Minibinder variants against an Actinophytocola HEAT repeat protein

The target was a HEAT repeat domain-containing protein from Actinophytocola sp., possibly a single domain of it.

Target sequence: MPELIRCVDELPRVPTVVDLHWSAMVAARGHTTDTELLAVLLLSAARAGADVVPSAERLLADAEPRVWLSLDRSIRRAWDRASDWSASVADQLSDKPLELVLVACHPDGRVREAAVDRLVGLSHLFVPPVLALRAADWVPEVRDRARRACARLLETGRGTAALAPVAKALRYRRDGGWLAARLTGTGADTPR

Starting binder sequence: MKREELFEKYVDEYLKFQEEFIKKINEKYGPDSPEAKKLIRMISAFAFVKFVDEFLKELEEEEE

Predicted starting complex, target first:
């Protein structure tokens, strides 16, 4: 165990499918939503775990809204602990879908904005939840870009169902009302 | 016992253990202290490795 203890402040071992399912169940079953381990294992999977990427993508596609809200913060903290890699992704953004969704939760708003731009071209089921998160982003440029992406999704026949769960969970946050109002047809009256 | 039931048993034991050590650490250091956050992270990672390894060991013994 010393090797894993030494890595606790950085990315731990490349996860197995069991590790990913464990951390997802911890997030889903606790009295409080605890996504810290899941976030670290998702980053590790994205960096070096090509054979578990499909499992990680399925977990994100199936994640409940409360898990997404907690995971957003946990991923950001995990990026802060992975400082060398965090800086590297800021220089050159990946095309890999799992990395892009994790980068959309990056501490640097310019990086999140660039990730949002790339995510709009993807059809993965985890894209609408993360776009909904960014539509309430604290950085205006990220928020505005994500809101345009969400508005385009709402023009599709599946956009409402895809955005609604996370949008509802965000509705009482400072900038979370915009998307929820658009889903109910009242968003035209809501200030930015 | 079935694989899924054994897995859930170990996850539930981990969650109970985690709740107890988080409570004790927060009582000693305060919930927002950097020391509490670091200890919770370290112990959570150590416990994760221990509980997963014990689950896999018991699973292997039952399948043999």
């Amino acid at each position: 165990m010393p090797e894993l203890i030494r890595c606790v402040d950085e990315l731990p071992r490349v996860p197995t499918v069991v590790d990913l399912h464990w951390s997802a169940m911890v997030a889903a079953r606790g009295h409080t939503t605890d996504t810290e381990l899941l976030a670290v294992l998702l980053l590790s999977a994205a960096r070096a775990g090509a054979d578990v990427v499909p499992s990680a993508e399925r977990l994100l596609a199936d994640a409940e809204p409360r898990v997404w809200l907690s995971l957003d913060r946990s991923i950001r903290r995990a990026w802060d602990r992975a400082s060398d890699w965090s800086a590297s992704v800021a220089d050159q953004l990946s095309d890999k879908p799992l990395e892009l969704v994790l980068v959309a939760c990056h501490p640097d708003g310019r990086v999140r904005e660039a990730a949002v731009d790339r995510l709009v071209g993807l059809s993965h089921l985890f894209v609408p939840p993360v776009l909904a998160l960014r539509a309430a982003d604290w950085v205006p440029e990220v928020r505005d870009r994500a809101r345009r992406a969400c508005a385009r999704l709402l023009e599709t026949g599946r956009g409402t169902a895809a955005l609604a769960p996370v949008a509802k969970a965000l509705r009482y946050r400072r900038d979370g009302g915009w998307l929820a109002a658009r889903l109910t047809g009242t968003g035209a009256d809501t200030p930015r | 016992m079935k694989r899924e039931e054994l897995f859930e048993k170990y996850v539930d034991e981990y969650l109970k253990f985690q709740e107890e050590f988080i409570k004790k650490i927060n009582e000693k250091y305060g919930p927002d202290s950097p020391e509490a956050k670091k200890l919770i992270r370290m112990i959570s990672a150590f416990a994760f490795v221990k509980f997963v390894d014990e689950f896999l060991k018991e699973l292997e013994e039952e399948e043999e």

All structures and binding outcomes here are computer predictions, and none was measured.

1. Glutamate in place of Arg41 and valine in place of Met42, both in the binder's second helix, gave a large predicted loss. Arg41 had lain near the like-charged target Arg81, whereas Glu41 formed a salt bridge with it and packed against target Val8. Met42 had no stable contact, and Val42 only grazed target Leu4. These seemingly better contacts did not explain the loss.

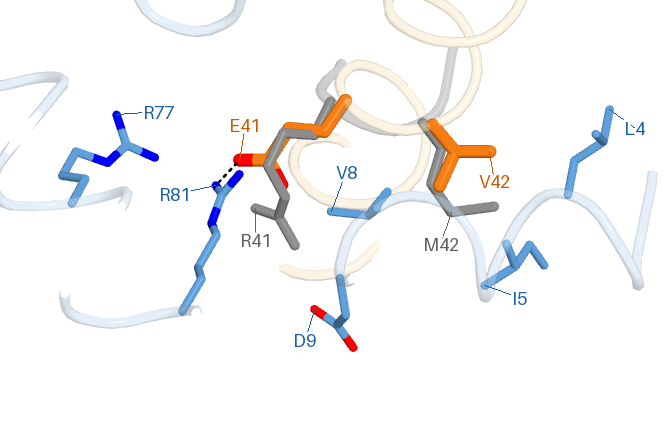
Glutamate in place of Arg41 and valine in place of Met42 near target Leu4, Val8 and Arg81, with old side chains gray, new ones orange and target residues blue. Dashes in these pictures mark polar contacts in a single prediction; the discussion ignores those that don't recur across predictions.

2. Phenylalanine in place of Glu8 and isoleucine in place of Val11, in the first helix, were predicted to be strongly deleterious. The variant could not be placed reliably on the target. Glu8 had formed a salt bridge with target Arg29, and Val11 had rested against target Trp22 and Met25. Removing the charge or crowding the valine's site could have been responsible.

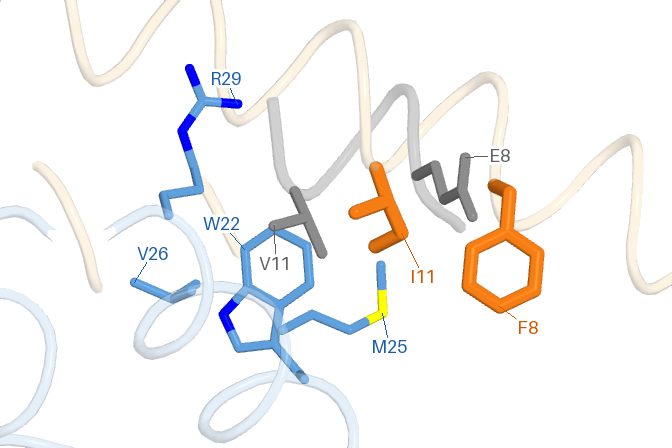
Phenylalanine in place of Glu8 and isoleucine in place of Val11, with target Trp22, Met25 and Arg29.

3. Tyrosine in place of Val11 together with valine in place of Phe48 was computed to be highly unfavorable, and no dependable binding mode emerged. Both original residues had touched target Trp22, with Phe48 also reaching target Asp19 and Leu37. One swap added bulk and the other removed it, so either may have spoiled the fit around the tryptophan.

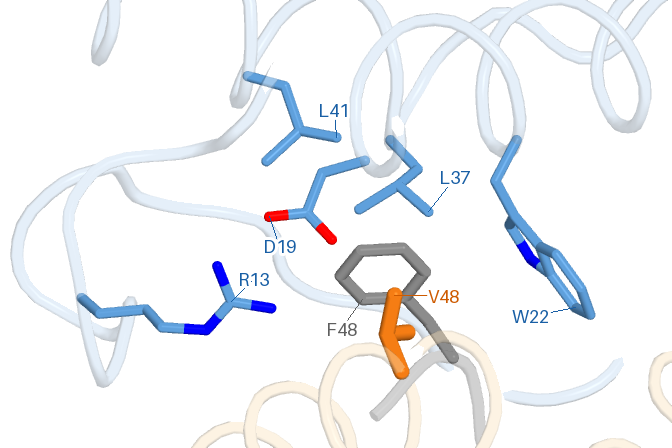
Valine in place of Phe48, with target Asp19, Trp22 and Leu37.

4. A large predicted loss followed from phenylalanine in place of Tyr14 and arginine in place of Asp53. The binder's position became uncertain. Tyr14 had packed against target Trp22 and Val26, while Asp53 had no lasting contact. These contacts did not reveal whether the missing hydroxyl or the reversed charge mattered more.

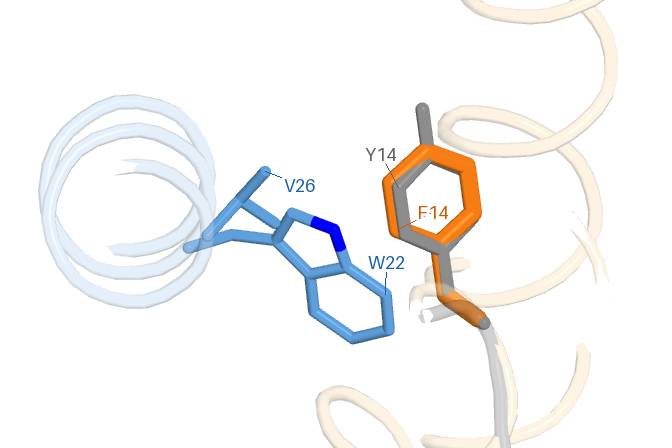
Phenylalanine in place of Tyr14, overlaid on the parent's pose beside target Trp22 and Val26.

5. Arginine in place of Gln18 and tryptophan in place of Phe55 were predicted to be strongly deleterious. In the parent sequence, Gln18 had hydrogen bonded to target Asp34 and Phe55 had leaned on target Val18. The variant had no well-defined placement, so its new contacts could not be read.

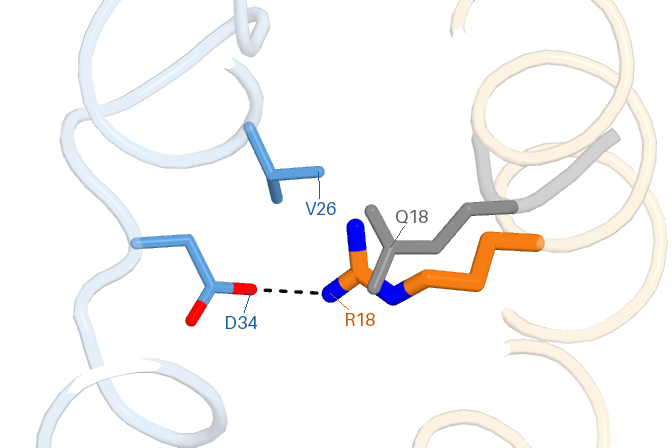
Arginine in place of Gln18, with target Val26 and Asp34.

6. Arginine in place of Gln18 and tyrosine in place of Phe55 gave a predicted gain. Arg18 turned the hydrogen bond to target Asp34, a loop residue, into a salt bridge. Tyr55 kept target Val18 and added target Trp22. Only position 55 differed from the previous variant, which traced that loss to tryptophan, perhaps too bulky for the site. Both swaps entered the parent sequence.

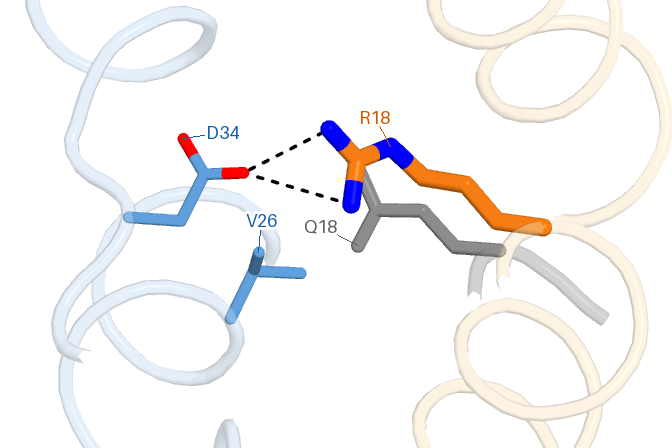
Arginine in place of Gln18, shown beside target Asp34 and Val26.

7. Serine in place of Phe7 and leucine in place of Val11 were computed to be very unfavorable. Phe7 had covered target His21, Trp22 and Met25, but Ser7 offered only a hydrogen bond to Trp22. Leu11 kept the valine's partners and reached target Arg29, while the binder's Glu8 and Tyr14 lost packing contacts. Reduced coverage at position 7, or displacement by the larger leucine, may have been the cost.

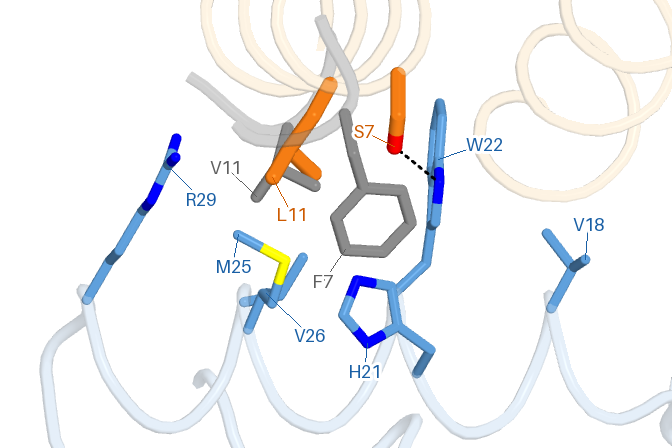
Serine in place of Phe7 and leucine in place of Val11, with target His21, Trp22, Met25 and Arg29.

8. Glutamate in place of Phe7 and methionine in place of Ile22 were predicted to be beneficial. Glu7 hydrogen bonded to target His21 and Trp22 while still packing against Trp22 and Met25. Its length probably let it cover the surface and reach both ring nitrogens. The binder's position 22 had no steady contact before or after, making Glu7 the likelier contributor, though it was not tested alone. Both swaps were carried forward.

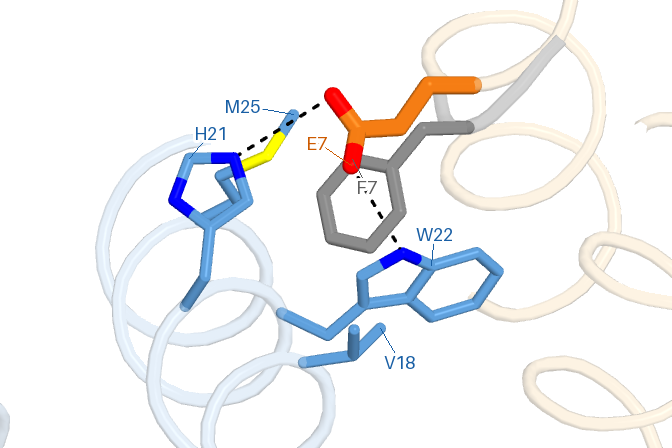
Glutamate in place of Phe7, with target His21, Trp22 and Met25.

9. Aspartate in place of Glu8 and alanine in place of Tyr10 produced a large predicted loss, leaving the complex without a reliable arrangement. Glu8 had by now only brushed target Arg29, whereas Tyr10 had packed against target Trp22. Both swaps shortened a side chain, and stripping a ring from beside the tryptophan was plausibly the more costly.

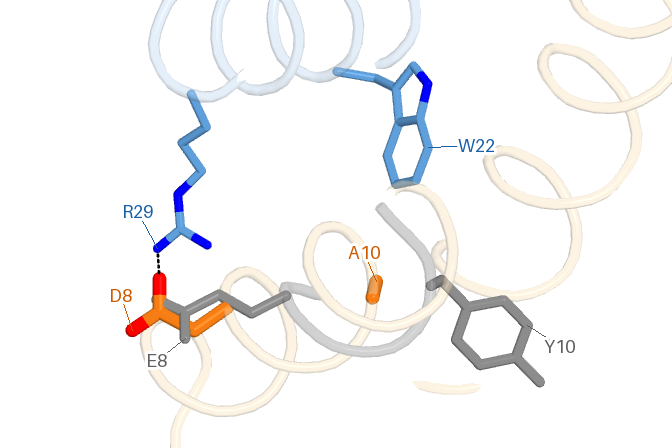
Aspartate in place of Glu8 and alanine in place of Tyr10, with target Trp22 and Arg29.

10. With leucine in place of Phe46 and lysine in place of Tyr55, the variant was predicted to be strongly deleterious. Its docking was too uncertain to interpret. Phe46 had lain against target Pro12 and Tyr55 against target Trp22. Flat aromatic faces suit such ring partners, and losing one or both may have loosened the second helix.

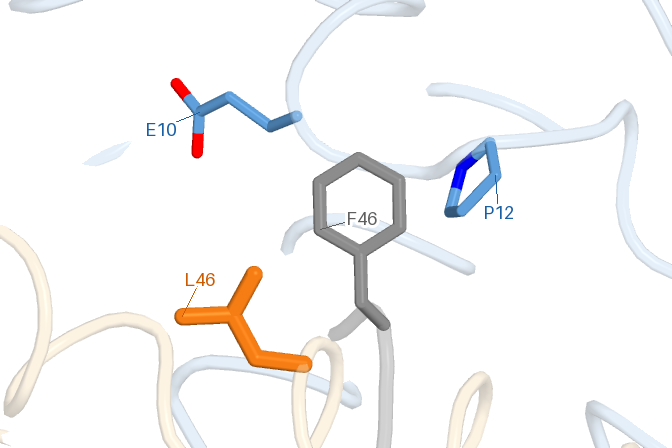
Leucine in place of Phe46, overlaid on the parent's pose near target Glu10 and Pro12.

11. Histidine in place of Tyr14 and lysine in place of Glu19 were computed to be unfavorable. His14 retained the contact with target Val26 and hydrogen bonded to target Trp22, but the binder's Glu7 lost its hydrogen bond and packing with that tryptophan. Lys19 gave up a faint contact with target His31. The new hydrogen bond may simply have come at the expense of a better interaction.

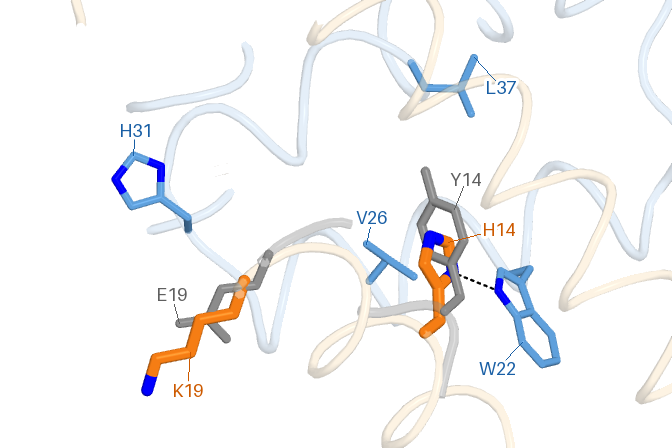
Histidine in place of Tyr14 and lysine in place of Glu19, with target Trp22, Val26 and His31.

12. A predicted gain came with methionine in place of Tyr10 and phenylalanine in place of Val49. Met10 preserved the packing on target Trp22, so a ring was not required there. Val49 had touched the target's loop at Pro12 and Arg13, and Phe49 extended this to Leu11 and the helical Asp19. The binder's Tyr55 also regained target Val18. Fuller coverage of the loop probably helped, although the swaps were not separated. Both joined the parent sequence.

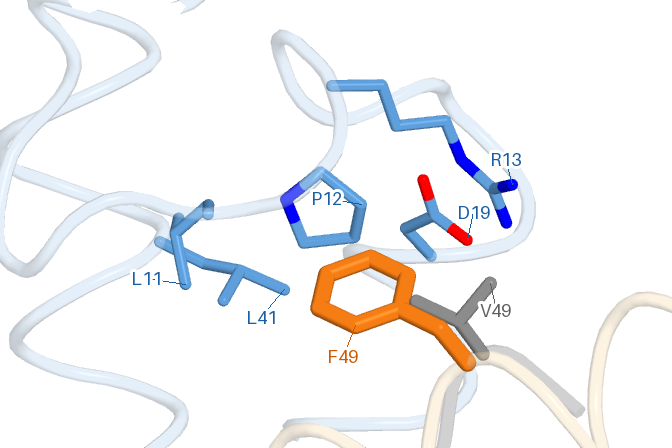
Phenylalanine in place of Val49, with target Leu11, Pro12, Arg13 and Asp19.

13. Phenylalanine in place of Tyr14 and asparagine in place of Val52 led to a large predicted loss. Phe14 still touched target Val26. Asn52 kept the valine's contact with target Trp22, added target Val18 and hydrogen bonded to target Asp19. However, the binder's Glu7 lost its bond to Trp22 and its packing on target Met25. Burying a polar amide may have been costly, but Phe14 had appeared in an earlier large loss too.

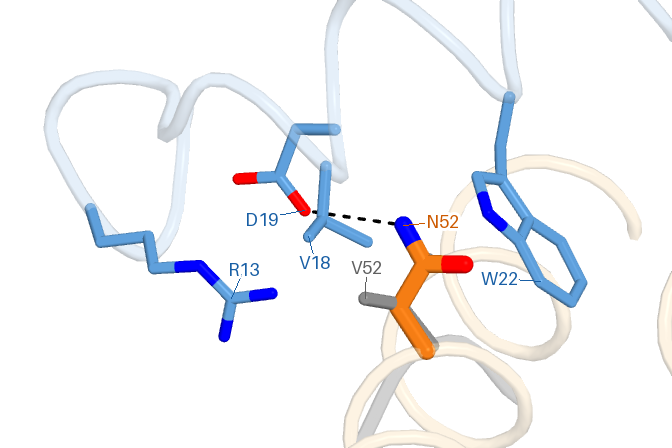
Asparagine in place of Val52, with target Val18, Asp19 and Trp22.

14. Threonine in place of Leu15 and serine in place of Leu56 were predicted to be deleterious. Leu15 had packed against target Val26 and Arg29, and Thr15 reached only Arg29. Ser56 lost the leucine's contact with target Val18. A salt bridge appeared between the binder's Glu8 and target Arg29, but apparently did not repay the lost hydrophobic contacts.

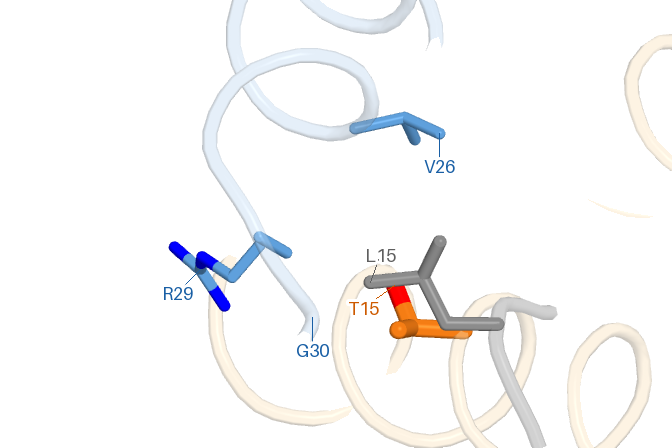
Threonine in place of Leu15, with target Val26 and Arg29.

15. Glutamine in place of Arg18 and serine in place of Phe48 were computed to be strongly unfavorable. Gln18 reduced the salt bridge with target Asp34 to a hydrogen bond. Phe48 had been nestled among target Asp19, Trp22, Ser23, Val26, Leu37 and Leu41, whereas Ser48 only hydrogen bonded to Trp22. Emptying this largely hydrophobic pocket was probably the main cost.

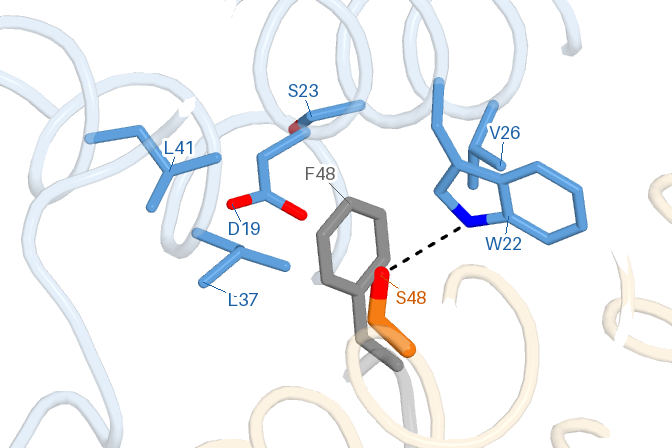
Serine in place of Phe48, with target Asp19, Trp22, Ser23, Val26, Leu37 and Leu41.

16. Aspartate in place of Glu7 and glutamine in place of Phe48 brought a large predicted loss. Asp7, a carbon shorter, lost the hydrogen bonds to target His21 and Trp22 and touched only Met25, suggesting that reach mattered as well as charge. Gln48 kept just target Trp22 and Leu37 of the ring's former partners, and its polar amide was probably a poor filler for the pocket.

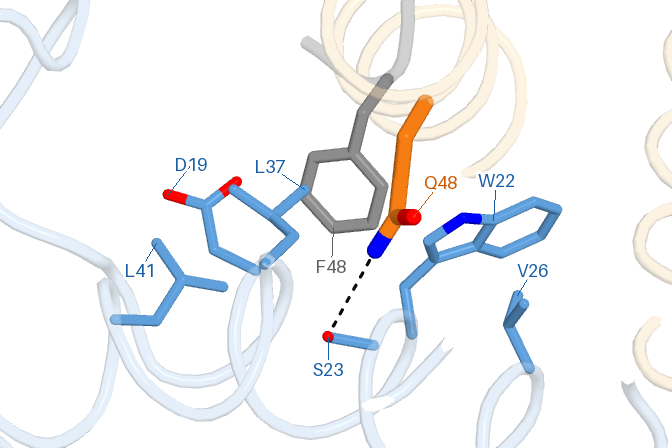
Glutamine in place of Phe48, with target Trp22, Val26, Leu37 and Leu41.

17. Phenylalanine in place of Ala45 and lysine in place of Val52 were predicted to be highly deleterious. Ala45 had only skimmed target Leu37, while Phe45 packed against target Val8, Leu11, Glu36 and Leu37. Lys52 kept target Trp22, added Val18 and formed a salt bridge with Asp19. Yet the binder's Phe48 lost target Asp19, and its Phe49 and Asp53 lost their packing and salt bridge, respectively, with target Arg13. The added bulk may have shifted the second helix.

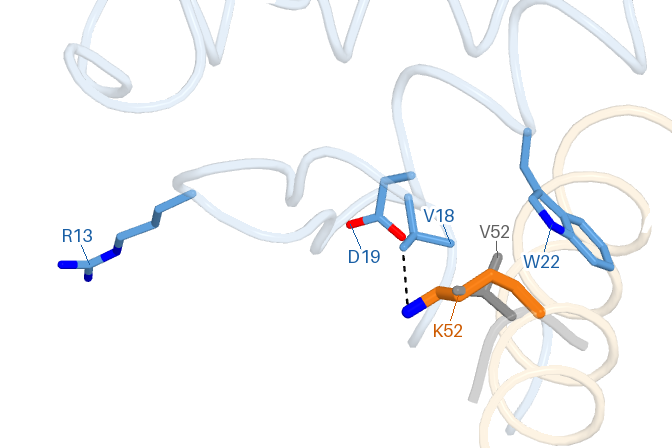
Lysine in place of Val52, with target Arg13, Val18, Asp19 and Trp22.

The best design was variant 12, which carried Glu7, Met10, Arg18, Met22, Phe49 and Tyr55. It had a confidently modelled interface and represented a large predicted gain over the start.

Final binder sequence: MKREELEEKMVDEYLKFREEFMKKINEKYGPDSPEAKKLIRMISAFAFFKFVDEYLKELEEEEE

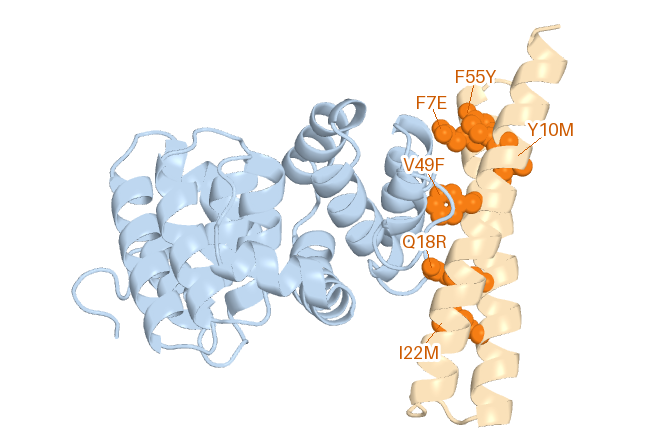
The whole final complex, with the target pale blue, the binder pale orange and side chains that differ from the start as orange spheres.

The predictions favored a binder that enclosed target Trp22 with both helices, using Met10, Val11, Phe48, Phe51, Val52 and Tyr55. They favored a large aromatic at position 48 to fill the pocket beside target Leu37 and Leu41, and another at 49 against the loop from Leu11 to Arg13. Compact valines suited positions 11 and 52. Tyr14 and Leu15 covered target Val26, and Leu56 covered target Val18.

Around this core, the predictions favored polar side chains long enough to reach their partners: Glu7 for target His21 and Trp22, and Arg18 for target Asp34. The binder's Asp12, Arg41 and Asp53 added salt bridges to target Arg29, Asp9 and Arg13, respectively.

The swaps to avoid, on these predictions, were smaller or polar residues at 48, larger ones at 11, polar or charged ones at 52, short ones at 7, replacements for Tyr14, and tryptophan or lysine at 55. Because swaps came in pairs, most of these remain inferences. A new hydrogen bond or salt bridge often accompanied a predicted loss when existing packing was disturbed.